The starting design is a nanobody modelled against a response regulator receiver domain-containing protein from Pseudomonadaceae.

Target sequence: MNKILLIDDDEDILVELQESMMLLGFVCRCASNAKLALIELDRNPDIALIISDLRMPDQSGLRLLQILNERYTEGHRIPIIITSGHADMDDVITLFRNGAADFLPKPIHYEHLVEQLKRFFPEHQMG

Starting nanobody: EVQLVESGGGVVQPGGSLRLSCVASRINVRYSSMAWYRQTPGNQRDWLATIISSGGTFYADSVKGRFTVSRDNAKNTVYLQMNSLRPEDTALYYCRDVNYGYWGQGTLVTVSS

This is the structural model for those sequences.
Amino acid sequence: MNKILLIDDDEDILVELQESMMLLGFVCRCASNAKLALIELDRNPDIALIISDLRMPDQSGLRLLQILNERYTEGHRIPIIITSGHADMDDVITLFRNGAADFLPKPIHYEHLVEQLKRFFPEHQMG
Amino acid sequence: EVQLVESGGGVVQPGGSLRLSCVASRINVRYSSMAWYRQTPGNQRDWLATIISSGGTFYADSVKGRFTVSRDNAKNTVYLQMNSLRPEDTALYYCRDVNYGYWGQGTLVTVSS
């Protein structure tokens, strides 16, 4: 079963996203910072998608993206979507330069979440 | 295993154009974020452009306005249209599947008079 790692320092956002993912039939792991996210990745080899906030208290989502690029070799990468409420176009270009699979502006609307998940998991039956 | 095969490289004069192709197998480009990079000897691969699965495109400043990334889902192929080529565009050009990190073997572009 494919798991999704949700990373955001805002607990209300994590709860809301996790509830939405459950309605769509996904299992989620949650982390409130980059350190905990790396622990979740070590413990859960079946994580197949990462959705991370850009801003976190210990390390930015950009820095996490860079760490994961170095950690995973060709063919073993996990796709990473970055979320933010305050990204400008220079931020977005920097995320794609560093290998983000997509960018998802906040607030994350259910319809946009469904569209993203269908693209990463086209054989998954939603809901 | 996933395979990405670039083609369309060659020798072209400054100001000229080339279209690079990247044919994918064992992944579906419809659902992947795909990118183009280039590399000169002794340097890291430089990101040029990304096309995300929804069709959005993003470019490095050095190529914005001159290069266009596009996708043909029926042919499982990603393209890089390169216009107004300059000598500094001389490089080995790579296609990449961003989701899982696969690379092609590269295609050489030489821009010289």
């Amino acid at each position: 079963m494919n798991k999704i790692l949700l990373i955001d320092d805002d607990e209300d956002i994590l709860v809301e996203l996790q509830e939405s993912m459950m309605l769509l039939g996904f299992v989620c792991r949650c982390a409130s910072n980059a350190k905990l996210a790396l622990i979740e990745l070590d413990r859960n080899p079946d994580i197949a998608l990462i959705i991370s906030d850009l801003r976190m208290p210990d390390q930015s989502g950009l820095r996490l993206l860079q760490i994961l690029n170095e950690r995973y070799t060709e063919g073993h990468r996990i796709p990473i979507i970055i979320t933010s409420g305050h990204a400008d176009m220079d931020d977005v270009i920097t995320l794609f330069r560093n290998g983000a699979a997509d960018f998802l502006p906040k607030p994350i609307h259910y319809e946009h979440l469904v569209e993203q998940l269908k693209r990463f998991f086209p054989e998954h039956q939603m809901g | 295993e996933v395979q990405l095969v670039e083609s369309g490289g060659g020798v072209v004069q400054p100001g000229g154009s080339l279209r690079l192709s990247c044919v994918a197998s064992r992944i579906n480009v419809r659902y992947s974020s795909m990118a183009w990079y280039r590399q000169t000897p002794g340097n890291q691969r430089d990101w040029l452009a990304t096309i995300i699965s929804s069709g959005g495109t993003f470019y490095a400043d050095s190529v914005k306005g001159r290069f266009t990334v596009s996708r043909d889902n029926a042919k499982n192929t990603v393209y890089l249209q390169m216009n107004s080529l300059r000598p500094e565009d001389t490089a080995l050009y790579y296609c990449r599947d961003v989701n899982y990190g696969y690379w092609g073997q590269g295609t050489l572009v030489t821009v010289s008079s």

Residues are numbered sequentially along each chain, not by an antibody scheme. All structures and shifts in binding here are computed, and none has been checked by experiment.

The binder's framework W47 and CDR2 residues T50, I52 and F58 surround the target's helical F96. In CDR1, Y31 rests on target R119 and P122, and S33 hydrogen-bonds to the backbone of target A101. CDR3 and framework W103 follow the target loop from E74 to P79, bringing binder R96 near the like charge of target R77.

What does Y100K, in CDR3, do to the starting design?

Prediction: The mutant ranks better and becomes the running best. The tyrosine packs on target P79 and makes a backbone-to-backbone hydrogen bond with G75. Lysine keeps that bond, adds one to R77 and packs on G75 instead. Since these are main-chain bonds, lysine probably helps by letting the loops align.

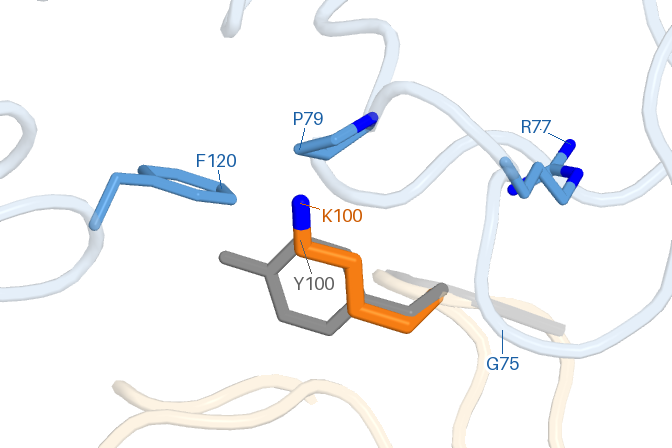
Y100K beside target G75, R77, P79 and F120, with the old side chain gray, the new one orange and target residues blue. In every panel, a dashed line is a polar contact in that particular model; the discussion ignores those that don't recur across predictions.

How do K100N and Y102R, both in CDR3, compare with the running best?

Prediction: They rank far worse, with no reliable binding arrangement. Binder K100 pairs with the target loop, and Y102 lies on target E74 and G75. Both supports change at once, so this mutant cannot separate their effects.

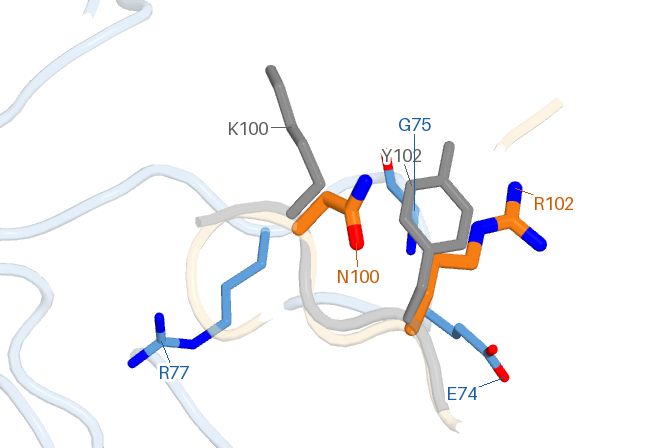
K100N and Y102R, overlaid on the earlier pose, with target E74, G75 and R77.

What follows from I52V in CDR2?

Prediction: Binding is predicted to weaken greatly, and the complex becomes uncertain. The isoleucine packs on target F96 and D102. Valine is just one carbon smaller, and the contacts do not explain so large a loss in this background.

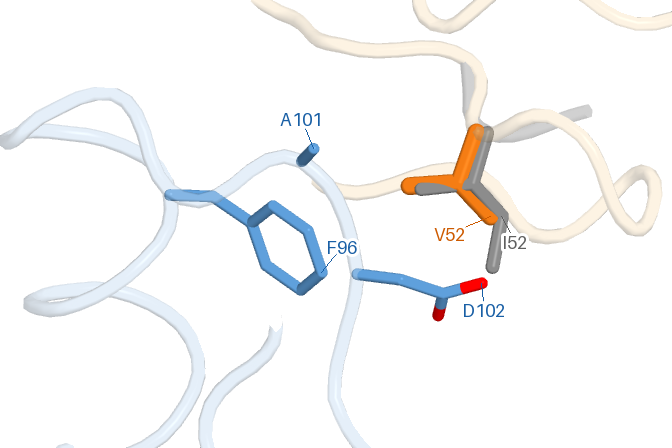
I52V, overlaid on the earlier pose, with target F96, A101 and D102.

And T50M, also in CDR2?

Prediction: It comes out far behind, without a dependable placement. The compact threonine sits against target F96. Methionine suits aromatic neighbours in general, but may be too long for this space.

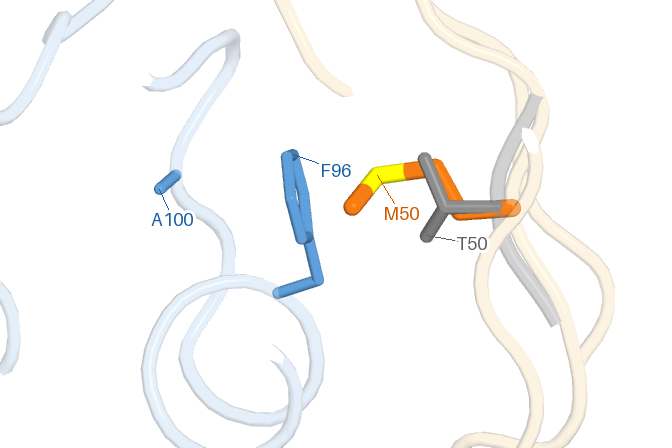
T50M, overlaid on the earlier pose, with target F96 and A100.

How does I52R with S54I and the CDR3 substitution R96V fare?

Prediction: The mutant ranks far worse and has no convincing fit. Binder R96V removes the like charge near target R77, and S54 only grazes target R119. I52R, however, puts a charge where isoleucine covers target F96, a plausible but unisolated cause.

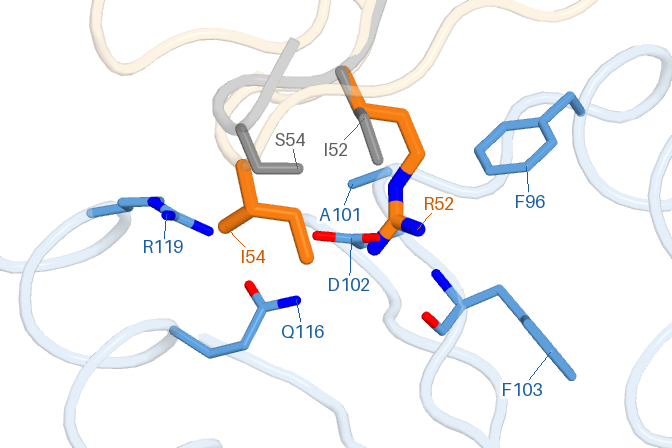
I52R and S54I, overlaid on the earlier pose, with target F96, D102 and R119.

What about N28D in CDR1 with F58Y in CDR2?

Prediction: The pair comes out ahead, and both join K100 in the running best. Binder position 28 has no lasting target contact before or after. Tyrosine 58 keeps the aromatic packing on target V92 and F96 while adding a hydroxyl. The contacts reveal neither the source of the gain nor which substitution supplies it.

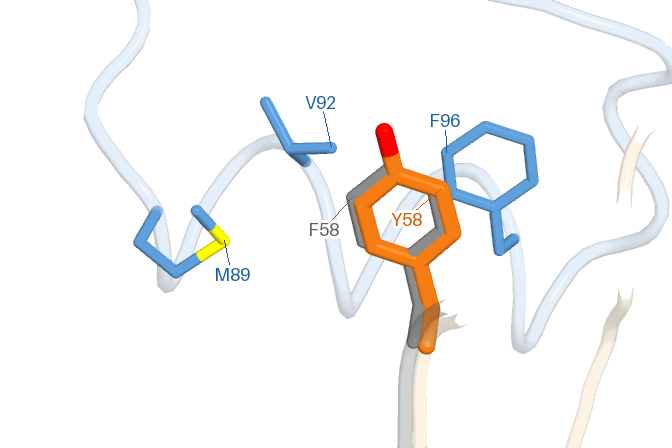
F58Y with target M89, V92 and F96.

What does K100N do alone?

Prediction: It ranks far worse, and the binder's position becomes unclear. Lysine packs on target G75 and bonds through its backbone to G75 and R77. Asparagine has the same main-chain groups, so the side chain seems to matter, perhaps by shaping CDR3.

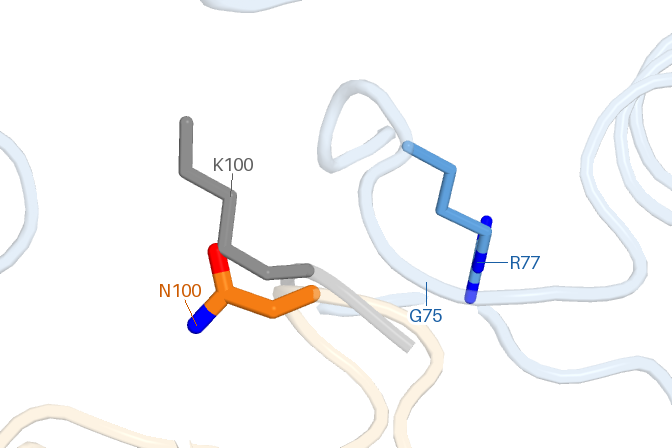
K100N with target G75 and R77.

How do S54R, N99F and Y102R perform together?

Prediction: They are predicted to weaken binding sharply, leaving no trustworthy pose. Binder S54 touches target R119, where another arginine could be repelled. Phenylalanine may crowd N99's place against target P79 and F120, and Y102R removes the ring on target E74 and G75. Any could contribute.

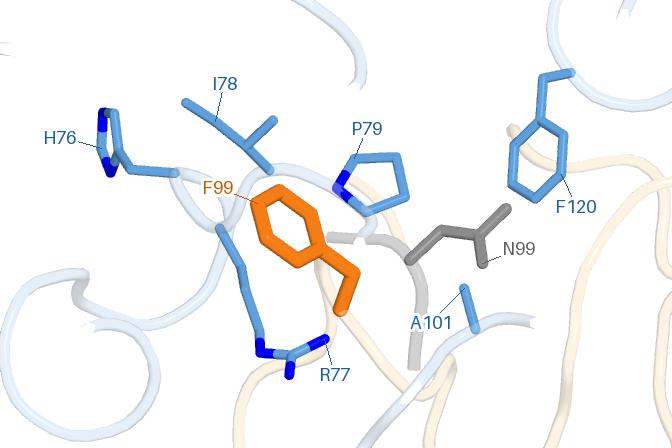
N99F, overlaid on the earlier pose, with target P79, A101 and F120.

What happens with S33L in CDR1 plus S53D and S54D in CDR2?

Prediction: This mutant falls far behind, with its docking unresolved. Binder S33 fits against target A101 and hydrogen-bonds to its backbone, whereas leucine is larger and has no hydroxyl. Serines 53 and 54 touch target R119, but any attraction from aspartates there does not rescue the combination.

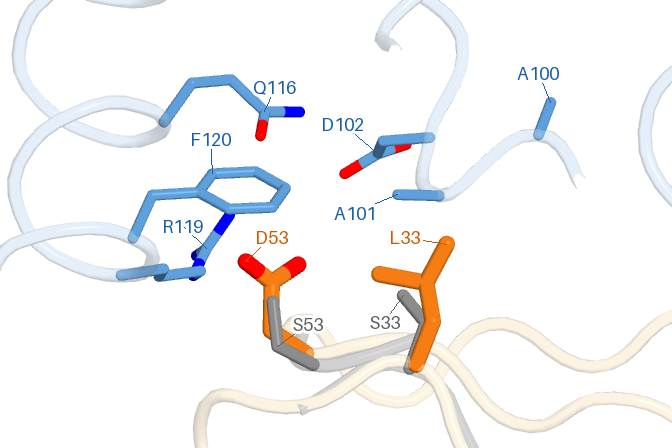
S33L and S53D, overlaid on the earlier pose, with target A101 and R119.

How does Y58F combine with K100N?

Prediction: The result ranks far worse and lacks a credible pose. Phenylalanine has already packed on target V92 and F96 in earlier designs. K100N, at the contact with target G75 and R77, causes a large drop alone and could account for this one.

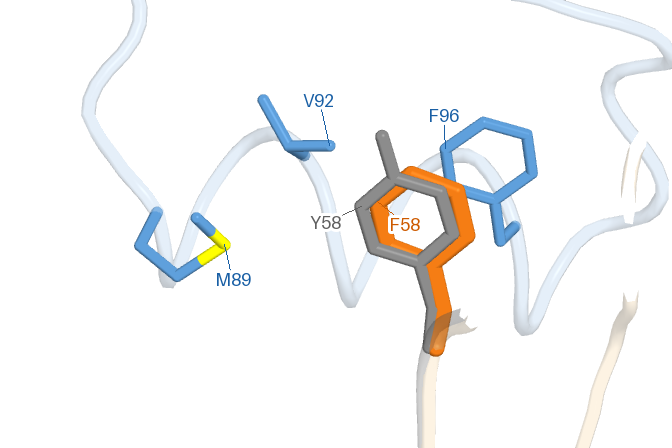
Y58F, overlaid on the earlier pose, with target M89, V92 and F96.

What is the effect of S54Y, N99F and K100D?

Prediction: Predicted binding weakens greatly, and no clear complex emerges. Rings replace small binder residues beside target R119 and against P79 and F120, while the charge next to target G75 and R77 is reversed. Crowding and the loss of lysine are both plausible causes.

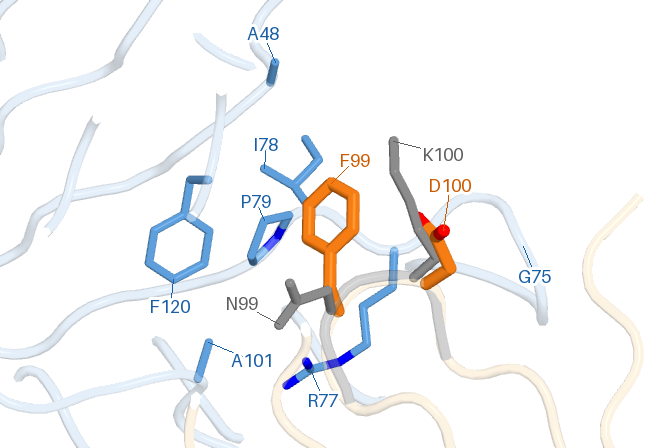
N99F and K100D, overlaid on the earlier pose, with target G75, R77, P79 and F120.

Where do I52T, K100S and G101E land?

Prediction: Far behind the running best, with an uncertain interface. Threonine brings a polar group to the packing on target F96, and serine replaces the lysine on G75. Binder G101 only brushes target E74, G75 and R77, but glutamate could restrict CDR3 or repel E74. Their shares are unknown.

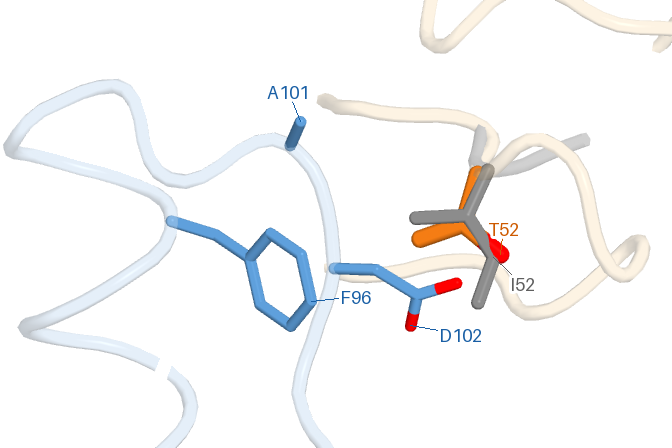
I52T, overlaid on the earlier pose, with target F96, A101 and D102.

What comes of S54N, N99S and K100G?

Prediction: The mutant ranks far worse and cannot be placed reliably. Besides altering the contact with target R119, it trims the side chains resting on target P79, F120 and G75. Less packing and a floppier CDR3 may be responsible.

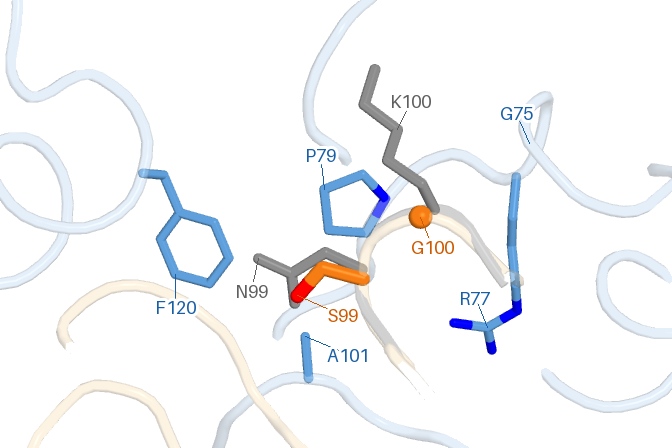
N99S and K100G, overlaid on the earlier pose, with target G75, R77, P79 and F120.

How does Y59F in CDR2 do alongside K100E?

Prediction: The pair comes out far behind, with no settled pose. Binder Y59 hardly reaches target I93, so suspicion falls on the lysine paired with target G75 and R77. Glutamate might look suited to that arginine, but lysine's bond to it runs through the backbone.

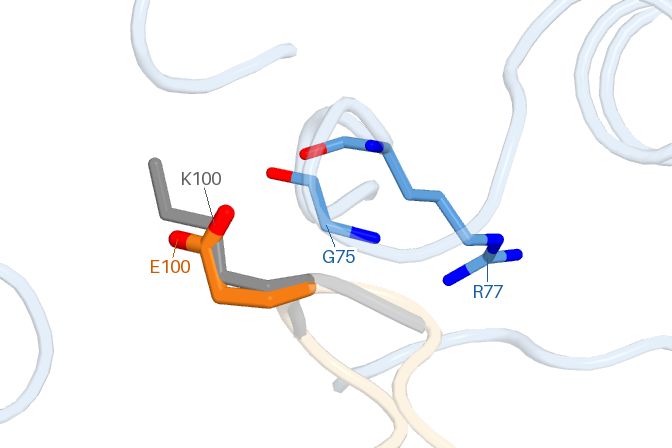
K100E, overlaid on the earlier pose, with target G75 and R77.

What does I52F do?

Prediction: It is predicted to weaken binding markedly, leaving the arrangement in doubt. Isoleucine packs on target F96. A second ring could stack there in principle, but may not fit among the binder residues already surrounding it.

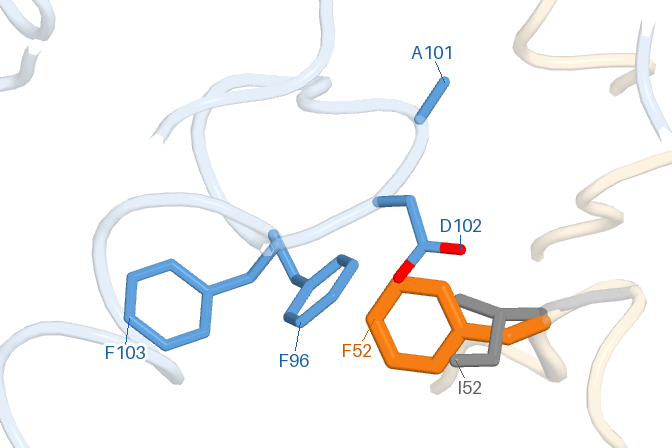
I52F, overlaid on the earlier pose, with target F96, A101, D102 and F103.

How do I52V, S53T and Y59F work together in CDR2?

Prediction: They rank better, and all enter the running best. Valine keeps the contact with target F96 and also touches D102, threonine stays on R119, and F59 still only grazes I93. Binder Y58 gains target I93, and binder V98 shifts from target G99 to A101, suggesting a small resettling.

No single substitution can take the credit. I52V ranks far worse alone on an earlier design, so its effect appears to depend on its surroundings.

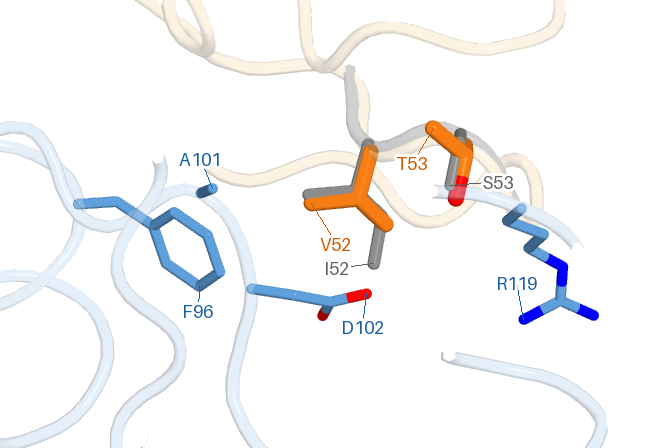
I52V and S53T with target F96, A101, D102 and R119.

What about Y31D in CDR1 with S54K and N99G?

Prediction: The mutant ranks far worse, without a well-defined complex. Y31D removes the ring on target R119 and P122, N99G removes the side chain on P79 and F120, and S54K puts a positive charge near R119. Lost packing is a likely, though unisolated, explanation.

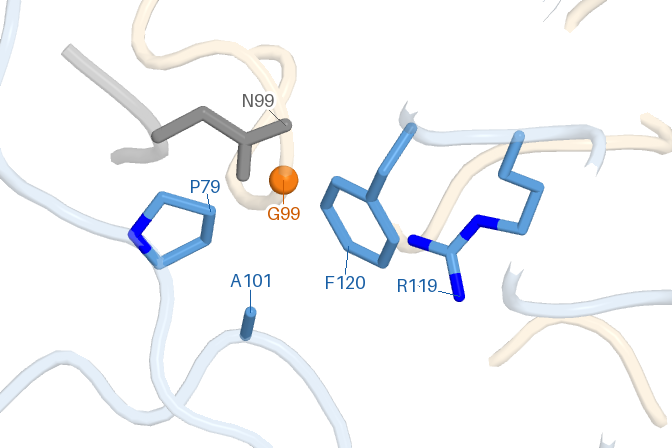
N99G, overlaid on the earlier pose, with target P79, A101, R119 and F120.

The best design overall carries N28D, I52V, S53T, F58Y, Y59F and Y100K. It ranks far better than the start, and its interface is modelled with confidence.

Final nanobody: EVQLVESGGGVVQPGGSLRLSCVASRIDVRYSSMAWYRQTPGNQRDWLATIVTSGGTYFADSVKGRFTVSRDNAKNTVYLQMNSLRPEDTALYYCRDVNKGYWGQGTLVTVSS

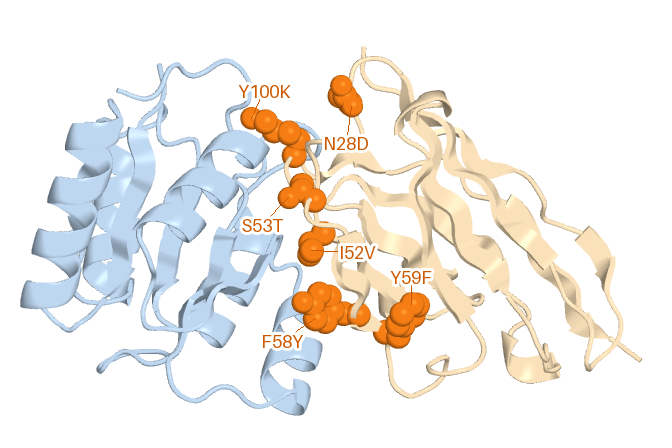
The final complex, with the target pale blue, the binder pale orange and side chains that differ from the start as orange spheres.

Against the target's V92, I93 and F96 patch, the predictions favor binder aromatics W47 and Y58 beside compact T50 and a branched, nonpolar residue at 52. That can be isoleucine, or valine in the final context. They disfavor methionine at 50 and phenylalanine at 52.

Along the target's E74 to P79 loop, they favor backbone hydrogen bonds from binder V98, K100 and W103, with packing from N99 and Y102. Lysine is the preferred residue tried at 100. Asparagine there is strongly disfavored, and acidic or very small replacements appear only in poorly ranked combinations.

The best-ranked design also keeps binder S33 against target A101, and Y31 with a small hydroxyl residue at 53 against target R119. Mutants altering binder 31, 33, 54, 99 or 102 all rank far worse, but always carry other substitutions, so the case for leaving those positions alone is tentative.